Researcher: The target is ribokinase.

Target sequence: MKKVAVFGSFVVDLMARSPHLPVPGETVKGSMFKMGPGGKGFNQCVAAHKAGADVVMMTKVGTDSFANVMLDTMDELKMPKDNIFVSEETETGIALILVDENTSQNEIIIVPGACNTITAEEVASVESIIKECEYVLLQLEVNQDANEMLVDMANKYGCKVIMNTAPYAPMTDEFLSKCYMVTPNEVEAEEVTGVSVKDLESAKKAAAYFREKGVTDVVITLGARGVFVSSKGEEMIVPAYKVDAIDTTGAGDAFNGGLLAALSEGKELWDAVKFANALAALSVQRLGTTPAMPTREEVDEFLEAHK

Starting binder: VVVIIVEEDDDDDSEIFVIIIVYFEDGVKVYPGQGKNATEEDVFESFKEQANDDVDDDVLDEVRDGLEEAFDLLR

Predicted complex (target, then binder):
Amino acid sequence: MKKVAVFGSFVVDLMARSPHLPVPGETVKGSMFKMGPGGKGFNQCVAAHKAGADVVMMTKVGTDSFANVMLDTMDELKMPKDNIFVSEETETGIALILVDENTSQNEIIIVPGACNTITAEEVASVESIIKECEYVLLQLEVNQDANEMLVDMANKYGCKVIMNTAPYAPMTDEFLSKCYMVTPNEVEAEEVTGVSVKDLESAKKAAAYFREKGVTDVVITLGARGVFVSSKGEEMIVPAYKVDAIDTTGAGDAFNGGLLAALSEGKELWDAVKFANALAALSVQRLGTTPAMPTREEVDEFLEAHK
Amino acid sequence: VVVIIVEEDDDDDSEIFVIIIVYFEDGVKVYPGQGKNATEEDVFESFKEQANDDVDDDVLDEVRDGLEEAFDLLR
């Protein structure tokens, strides 16, 4: 098992249901409140950790009480906390989701918070860990200059960058050229490449765009249709496992965490994608993001049952 | 200022959740509060600690009024 890292976001997901979406000046009594850990970075790290990876989480929180949502979750899951940065000036990020219980419409307020304030000194502080890592998994939910510095560091030590290009944000050609693997979904792939990904041939066109920028392996998730993989001159779709999905929130994070875990134990990419598919298939049968992530034993049992 | 309060019963206790949304000219800040059997004053003190020097007296008064309304809705 090789050491790996996730460098990315943490936010607290806050959801409240109310009789209507309030306007400034209003006070309302809601009917339900949910709070839990979130952020693509943290979700992906939890998925990898529960899948048995030797994974290190690298993110930034404030000194506020929301930081404890992450820290308590990490304690429960026995995740290492040595590389969590702390801001004295900026509070922990949040995603506030207000749901109108009568119409099911929602409003979302995102305050990126501390994980959007990662400094050059903080990036430099993880150099000794990155030097030991075979892979580092990134997303587009932290300040991009931190991602750029981290990717330069990773390339310096031969740590392979897996870039989950989610959510879509502009990236330079230079940044992409330093990514070993990219893992968009079909919407994100279209936003980056301009190619509507509908089938194997359009997936190949999207992959060609990334390869032209210098990316070695291209992995495009296609939801229920499975996963397109372009690696070592081979391009095909690995089918998804058919399951009764009840909550597809976090499926991409489950996939990326599972992929990281499988690669960390030396699986070839094709087998790593099958493992990641199984992990994601289990996660969508459960509510939530972090709570939905399966254990390694559950994934292994699922794979055995679906040979 | 928007205040959202949710009460969840747990045997003899109530878990109180409060979300305070403060609108500024340059953005929005969200101030949560929670606690078993939390009082209006518990939540207001938590808000003041979180807001520190970022809010003026007018906002403090508005938040206090909103919290008073919120806890009245639980009664």
């Amino acid at each position: 098992m090789k050491k790996v890292a996730v460098f990315g976001s943490f936010v607290v997901d806050l959801m409240a249901r109310s009789p209507h979406l309030p306007v400034p000046g209003e006070t309302v009594k809601g009917s339900m409140f949910k709070m839990g850990p979130g952020g693509k970075g943290f979700n992906q790290c939890v998925a990898a950790h529960k899948a048995g990876a030797d994974v290190v989480m690298m993110t930034k929180v404030g000194t506020d009480s929301f930081a404890n949502v992450m820290l308590d979750t990490m304690d429960e899951l026995k995740m290492p906390k040595d590389n969590i940065f702390v801001s004295e000036e900026t509070e922990t990020g949040i995603a506030l989701i207000l749901v109108d219980e009568n119409t099911s419409q929602n409003e979302i307020i995102i305050v990126p918070g501390a994980c959007n304030t990662i400094t050059a000194e903080e990036v430099a502080s993880v150099e000794s860990i990155i030097k030991e890592c075979e892979y580092v998994l990134l997303q587009l939910e932290v300040n991009q200059d931190a991602n750029e510095m981290l990717v330069d560091m990773a390339n310096k030590y031969g740590c392979k960058v897996i870039m989950n290009t989610a959510p879509y944000a502009p990236m330079t050609d230079e940044f992409l050229s330093k990514c070993y693997m990219v893992t968009p979904n079909e919407v994100e792939a279209e936003e980056v490449t301009g190619v509507s990904v509908k089938d194997l041939e359009s997936a190949k066109k999207a992959a060609a765009y990334f390869r032209e920028k210098g990316v070695t392996d291209v992995v495009i998730t296609l939801g229920a249709r499975g996963v397109f993989v372009s690696s070592k001159g081979e391009e095909m779709i690995v089918p998804a496992y058919k399951v009764d999905a009840i909550d597809t929130t976090g499926a991409g994070d489950a996939f990326n965490g599972g992929l990281l875990a499988a690669l960390s134990e030396g699986k070839e990419l094709w087998d790593a994608v099958k493992f990641a598919n199984a992990l994601a298939a289990l996660s969508v049968q459960r509510l939530g993001t972090t709570p939905a992530m399966p254990t390694r034993e559950e994934v292994d049992e699922f794979l055995e049952a679906h040979k | 200022v928007v205040v959202i309060i949710v009460e969840e019963d747990d045997d003899d206790d109530s878990e109180i959740f409060v979300i305070i949304i403060v609108y500024f000219e340059d953005g929005v800040k969200v101030y949560p509060g929670q606690g078993k059997n939390a009082t209006e004053e518990d939540v207001f003190e938590s808000f003041k600690e979180q807001a520190n020097d970022d809010v003026d007296d007018d906002v403090l008064d508005e938040v206090r009024d909103g919290l008073e309304e919120a806890f009245d809705l639980l009664r």

Modeller: Every structure and every effect on binding here is computed, reflecting a prediction model's assessment of the interface rather than a measurement.

Researcher: What does A70L do in the binder's second helix?

Modeller: It is predicted to be strongly deleterious. Alanine only grazes target T27, and with leucine the binder cannot be placed reliably. There may be too little room for a larger side chain. The starting design remains the incumbent.

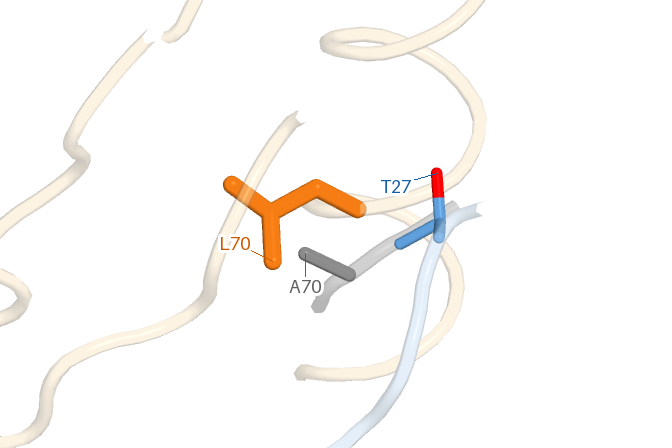
A70L beside target T27, with the old side chain gray, the new one orange and target residues blue. In every panel, a dashed line is a polar contact in that particular model; the text follows the consensus of the predictions, so the two can differ.

Researcher: And I5V, in the first strand?

Modeller: The swap is predicted to be neutral and is not kept. Both residues make backbone hydrogen bonds with target V28 and G30 and rest against K29. Such strand pairing probably has no need of isoleucine's extra carbon.

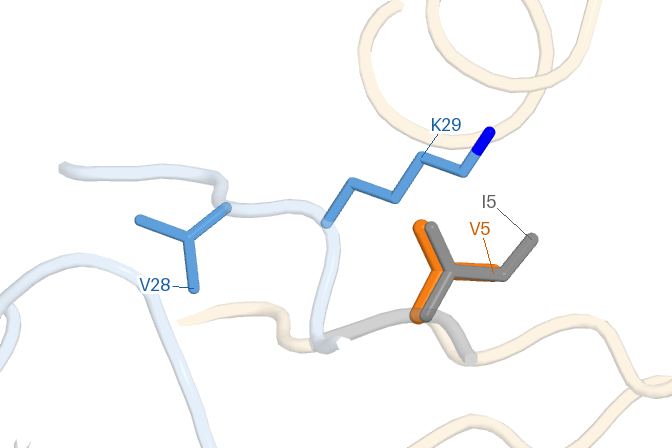
I5V with target V28 and K29.

Researcher: What about G33A, in the third strand?

Modeller: The modelled interface improves, and this variant becomes the incumbent. Neither residue touches the target consistently, so contacts don't explain the gain. Alanine may steady the strand by restricting its backbone.

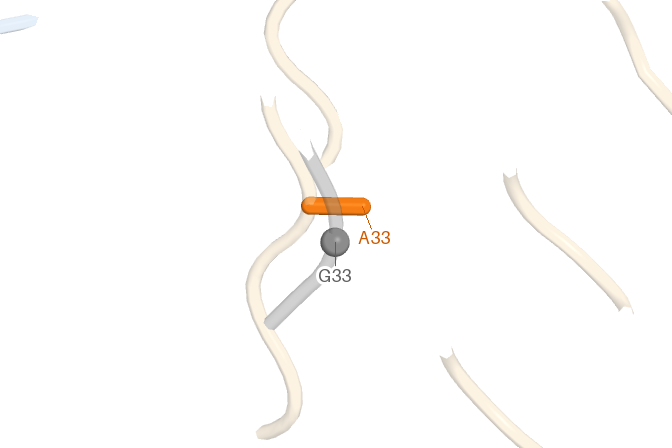
G33A, with no target residue near enough to draw.

Researcher: How does V6K fare in the first strand?

Modeller: The modelled interface deteriorates sharply, so valine stays. It nestles against target G30, M32 and F33, whereas lysine leaves no dependable binding pose. This largely nonpolar patch probably resists burying a charge.

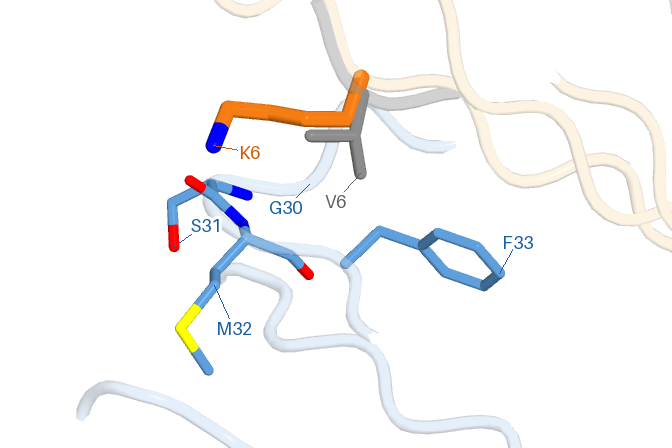
V6K overlaid on the earlier pose, with target G30, S31, M32 and F33.

Researcher: Suppose F17Y in the second strand comes with P32V in the third.

Modeller: The pair is predicted to be strongly beneficial, and both join the incumbent. Tyrosine keeps phenylalanine's contact with target F33. Where proline meets only target F66, valine also reaches L14 and F33. Elsewhere, binder V2 gains target V23, while binder I4 and I19 lose target L98 and L96, respectively. Valine suits strands better than proline and may cover this hydrophobic surface more fully, but neither swap can be credited alone.

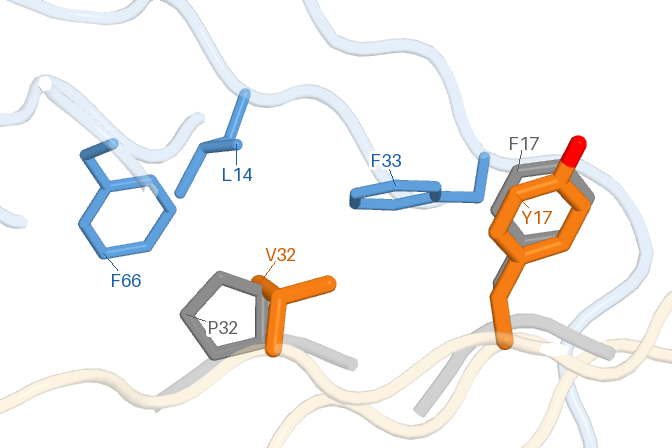
P32V and F17Y with target L14, F33 and F66.

Researcher: What happens with I21T, in the second strand?

Modeller: It is predicted to be highly deleterious and is dropped. Isoleucine lies against target L96 and I109; with threonine, the binder's placement becomes uncertain. A smaller, polar side chain probably matches those hydrocarbons poorly.

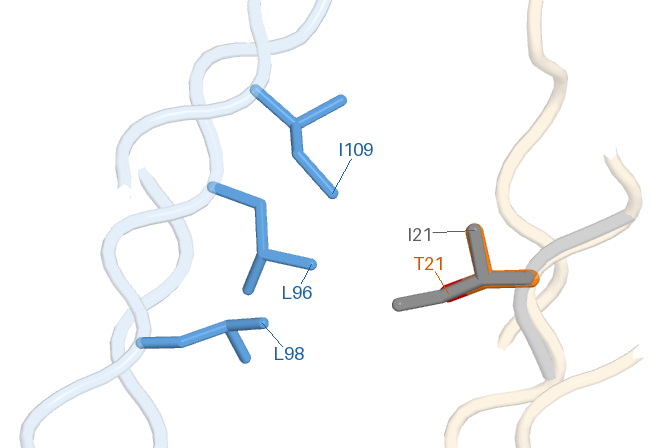
I21T overlaid on the earlier pose, with target L96, L98 and I109.

Researcher: And Y17M together with K29Y, in the binder's second and third strands?

Modeller: The modelled interface deteriorates, and the incumbent stands. Methionine still meets target F33, and binder I4 regains target L98, but lysine's salt bridge to target E91 gives way to a glancing tyrosine contact. Losing the charge pair, the ring at position 17, or both could be responsible.

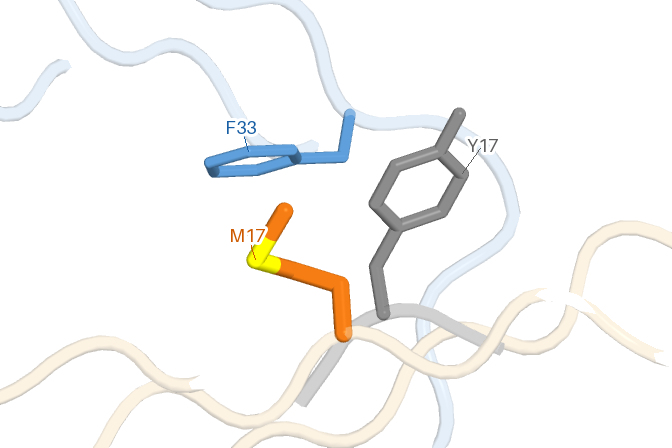
Y17M with target F33.

Researcher: Does V2I change anything in the first strand?

Modeller: The prediction is neutral, so valine stays. Either side chain sits against target P22, V23 and P24, and the added carbon finds no new partner on that loop.

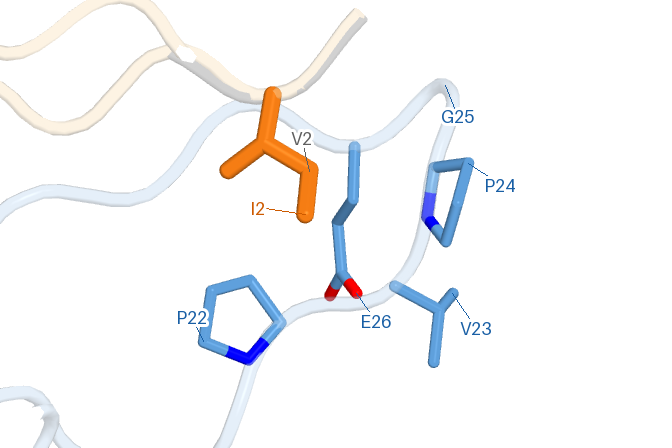
V2I with target residues P22 through E26.

Researcher: What about A70G, in the second helix?

Modeller: The modelled interface is about the same, and alanine is retained. Glycine likewise just brushes target T27. Set beside the leucine result, this suggests that staying small matters more here than alanine's methyl group does.

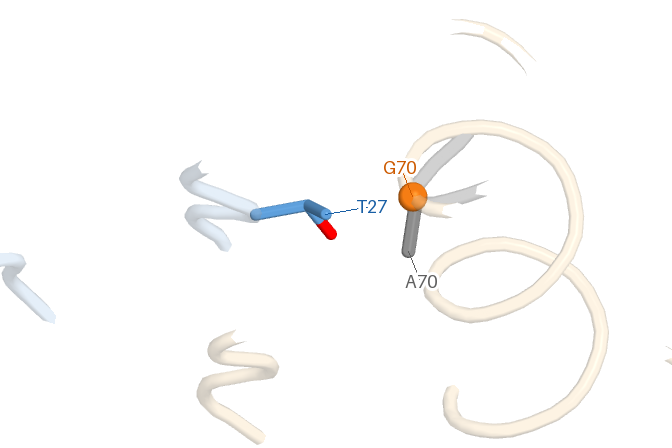
A70G with target T27.

Researcher: And F44W, in the first helix?

Modeller: It is predicted to be neutral and is left out. Neither ring makes lasting contact with the target, which may be why its size matters little.

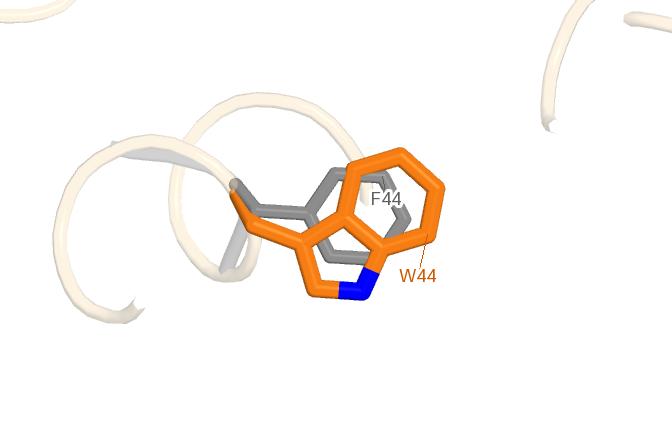
F44W, with no target residue near enough to draw.

Researcher: How about E69D, in the second helix?

Modeller: The modelled interface holds level, leaving the incumbent in place. Aspartate is shorter than glutamate but keeps both the charge and the contact with target T27.

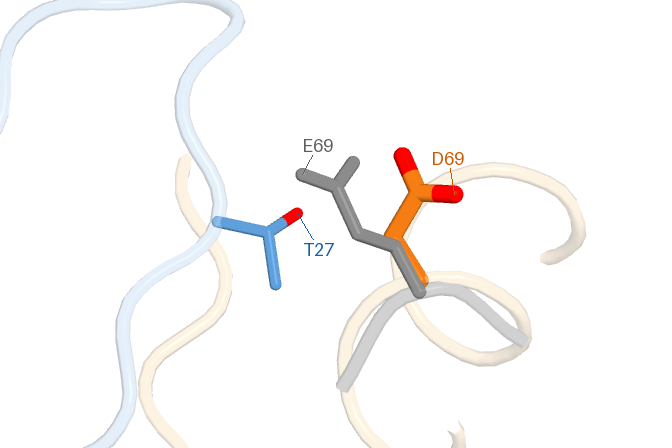
E69D with target T27.

Researcher: What if I5V is combined with E69K?

Modeller: Together they are predicted to be neutral, and neither is adopted. Valine preserves the backbone bonds to target V28 and G30 and the contact with K29. Lysine still touches target T27, so that contact seems indifferent to the sign of the charge.

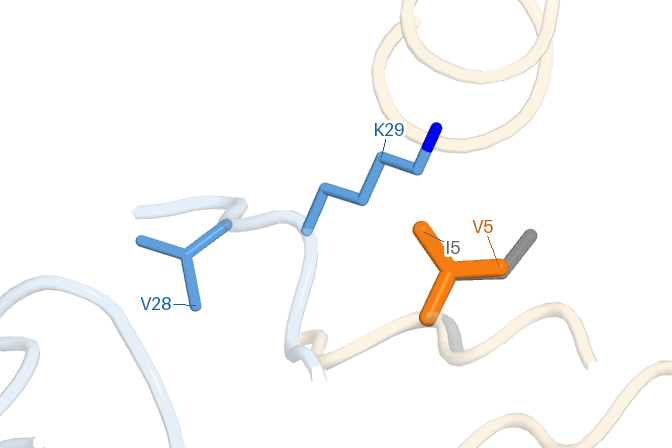
I5V with target V28 and K29.

Researcher: And V2I with the second-strand swap F24D?

Modeller: Little changes in the modelled interface, so the incumbent stays. Isoleucine again covers target P22, V23 and P24. Binder position 24 has no stable target contact before or after, which may explain why it accepts a charge.

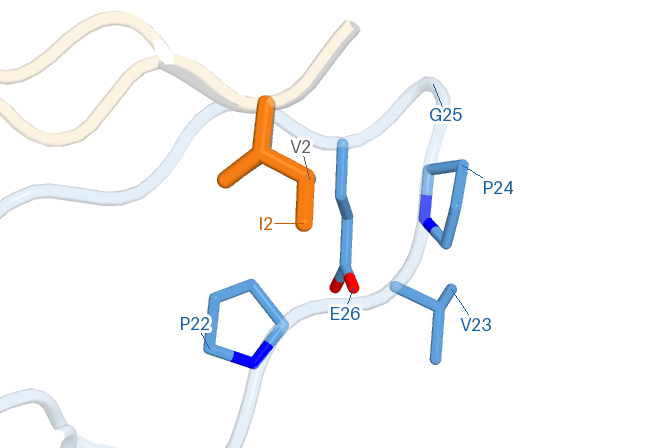
V2I beside target P22, V23, P24, G25 and E26.

Researcher: What comes of S14T in the second strand plus D54K in a loop?

Modeller: The variant is predicted to be neutral and is not carried forward. Neither serine nor threonine engages the target steadily. D54K removes a negative charge near target E91, though lysine finds no regular partner, and binder E7 gains a salt bridge to target K29. These seemingly favorable changes bring no clear predicted gain.

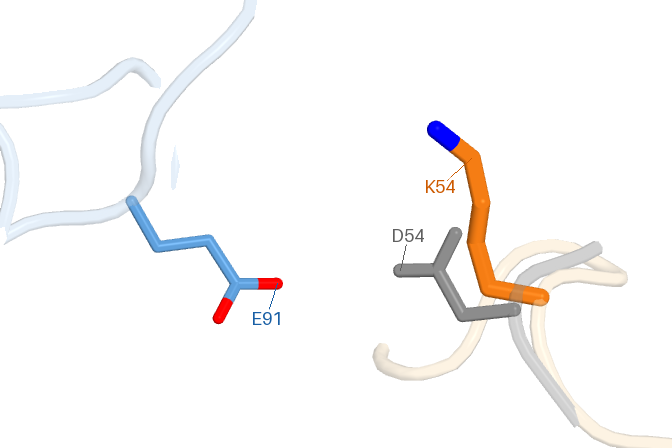
D54K with target E91.

Researcher: How do I5Y and V28F fare, in the binder's first and third strands?

Modeller: They are predicted to be deleterious together and are discarded. Tyrosine keeps the backbone pairing and the contact with target K29. Phenylalanine adds target V111 to valine's contact with I109, and binder I4 gains target A16. However, binder I21, V30 and L73 lose target I109, L96 and T27, respectively. The rings may displace neighboring contacts, though their effects cannot be separated.

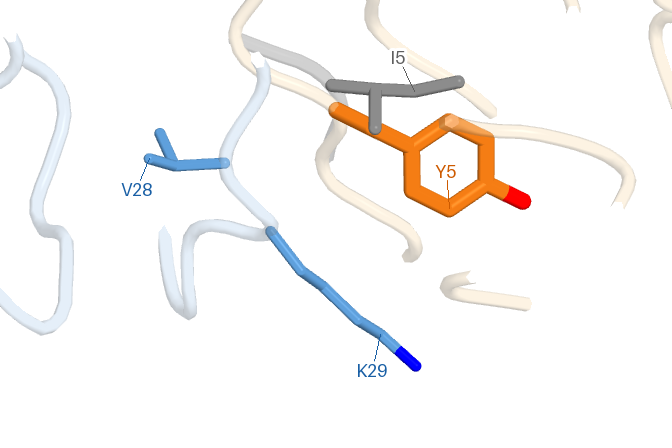
I5Y with target V28 and K29.

Researcher: And I5H with I19W, in the first and second strands?

Modeller: The modelled interface deteriorates greatly, so both isoleucines stay. In the incumbent, I5 pairs with the target's strand and I19 leans on target F33. The variant has no trustworthy pose. Tryptophan may crowd the patch, or histidine may suit the strand poorly.

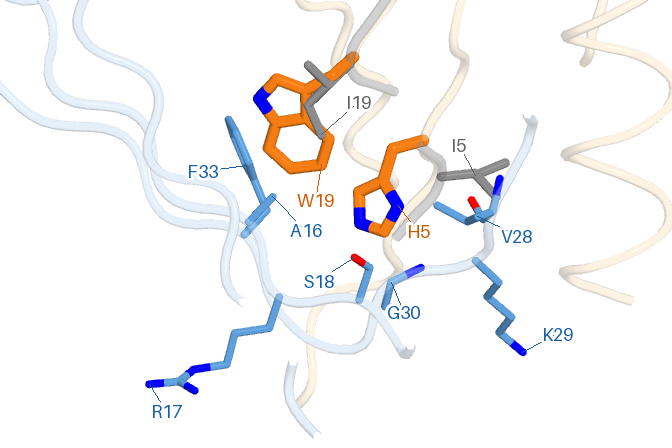
I5H and I19W overlaid on the earlier pose, with target residues including V28, K29, G30 and F33.

Researcher: What about Y17F together with A70K?

Modeller: The combination is predicted to be severely deleterious, and the incumbent holds. Phenylalanine keeps target F33, and lysine presses on T27, which alanine only skims. Binder I5 trades target K29 for T27, while binder I21 and E69 lose target I109 and T27, respectively. Crowding at position 70 would fit the leucine and glycine results, but losing tyrosine's hydroxyl may also contribute.

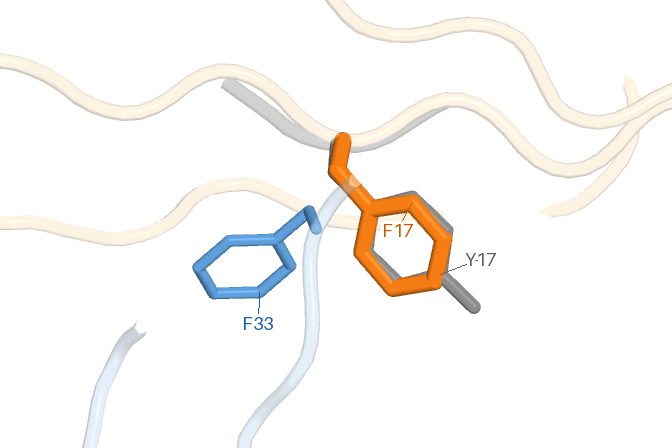
Y17F with target F33.

Researcher: Which design comes out best overall?

Modeller: The one carrying F17Y, P32V and G33A. Its interface is confidently predicted and greatly improved over the starting model.

Final binder: VVVIIVEEDDDDDSEIYVIIIVYFEDGVKVYVAQGKNATEEDVFESFKEQANDDVDDDVLDEVRDGLEEAFDLLR

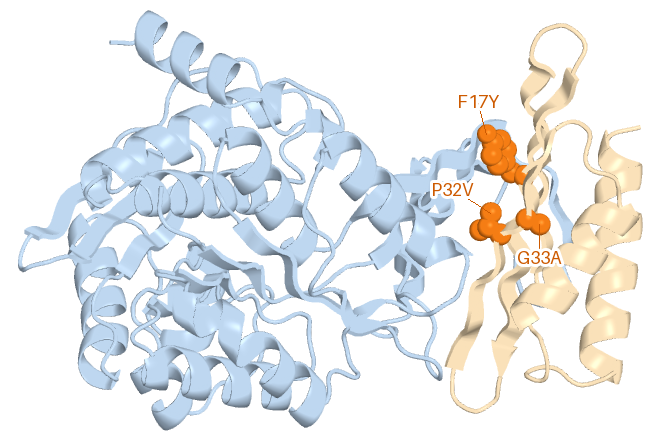
The final complex, with ribokinase pale blue, the binder pale orange and the side chains from F17Y, P32V and G33A as orange spheres.

Researcher: So what does this target want from a binder?

Modeller: The predictions favor backbone pairing from binder positions 1, 3 and 5 to target G25, E26, V28 and G30, backed by modestly sized hydrophobic side chains. Binder V2 covers the target's P22 to P24 loop, binder V6 and I19 meet target F33, and binder I21 lies on target L96 and I109. They also favor binder Y17 and V32 as a pair over target L14, F33 and F66, and alanine over glycine at binder position 33. Binder K29 may be worth keeping for its salt bridge to target E91.

In these models, the second helix rests on target T27 to K29 and does best with alanine or glycine at binder position 70. The predictions argue against bulk there, lysine at 6 and threonine at 21, and, less separably, against rings at 5 combined with large aromatics at 19 or 28.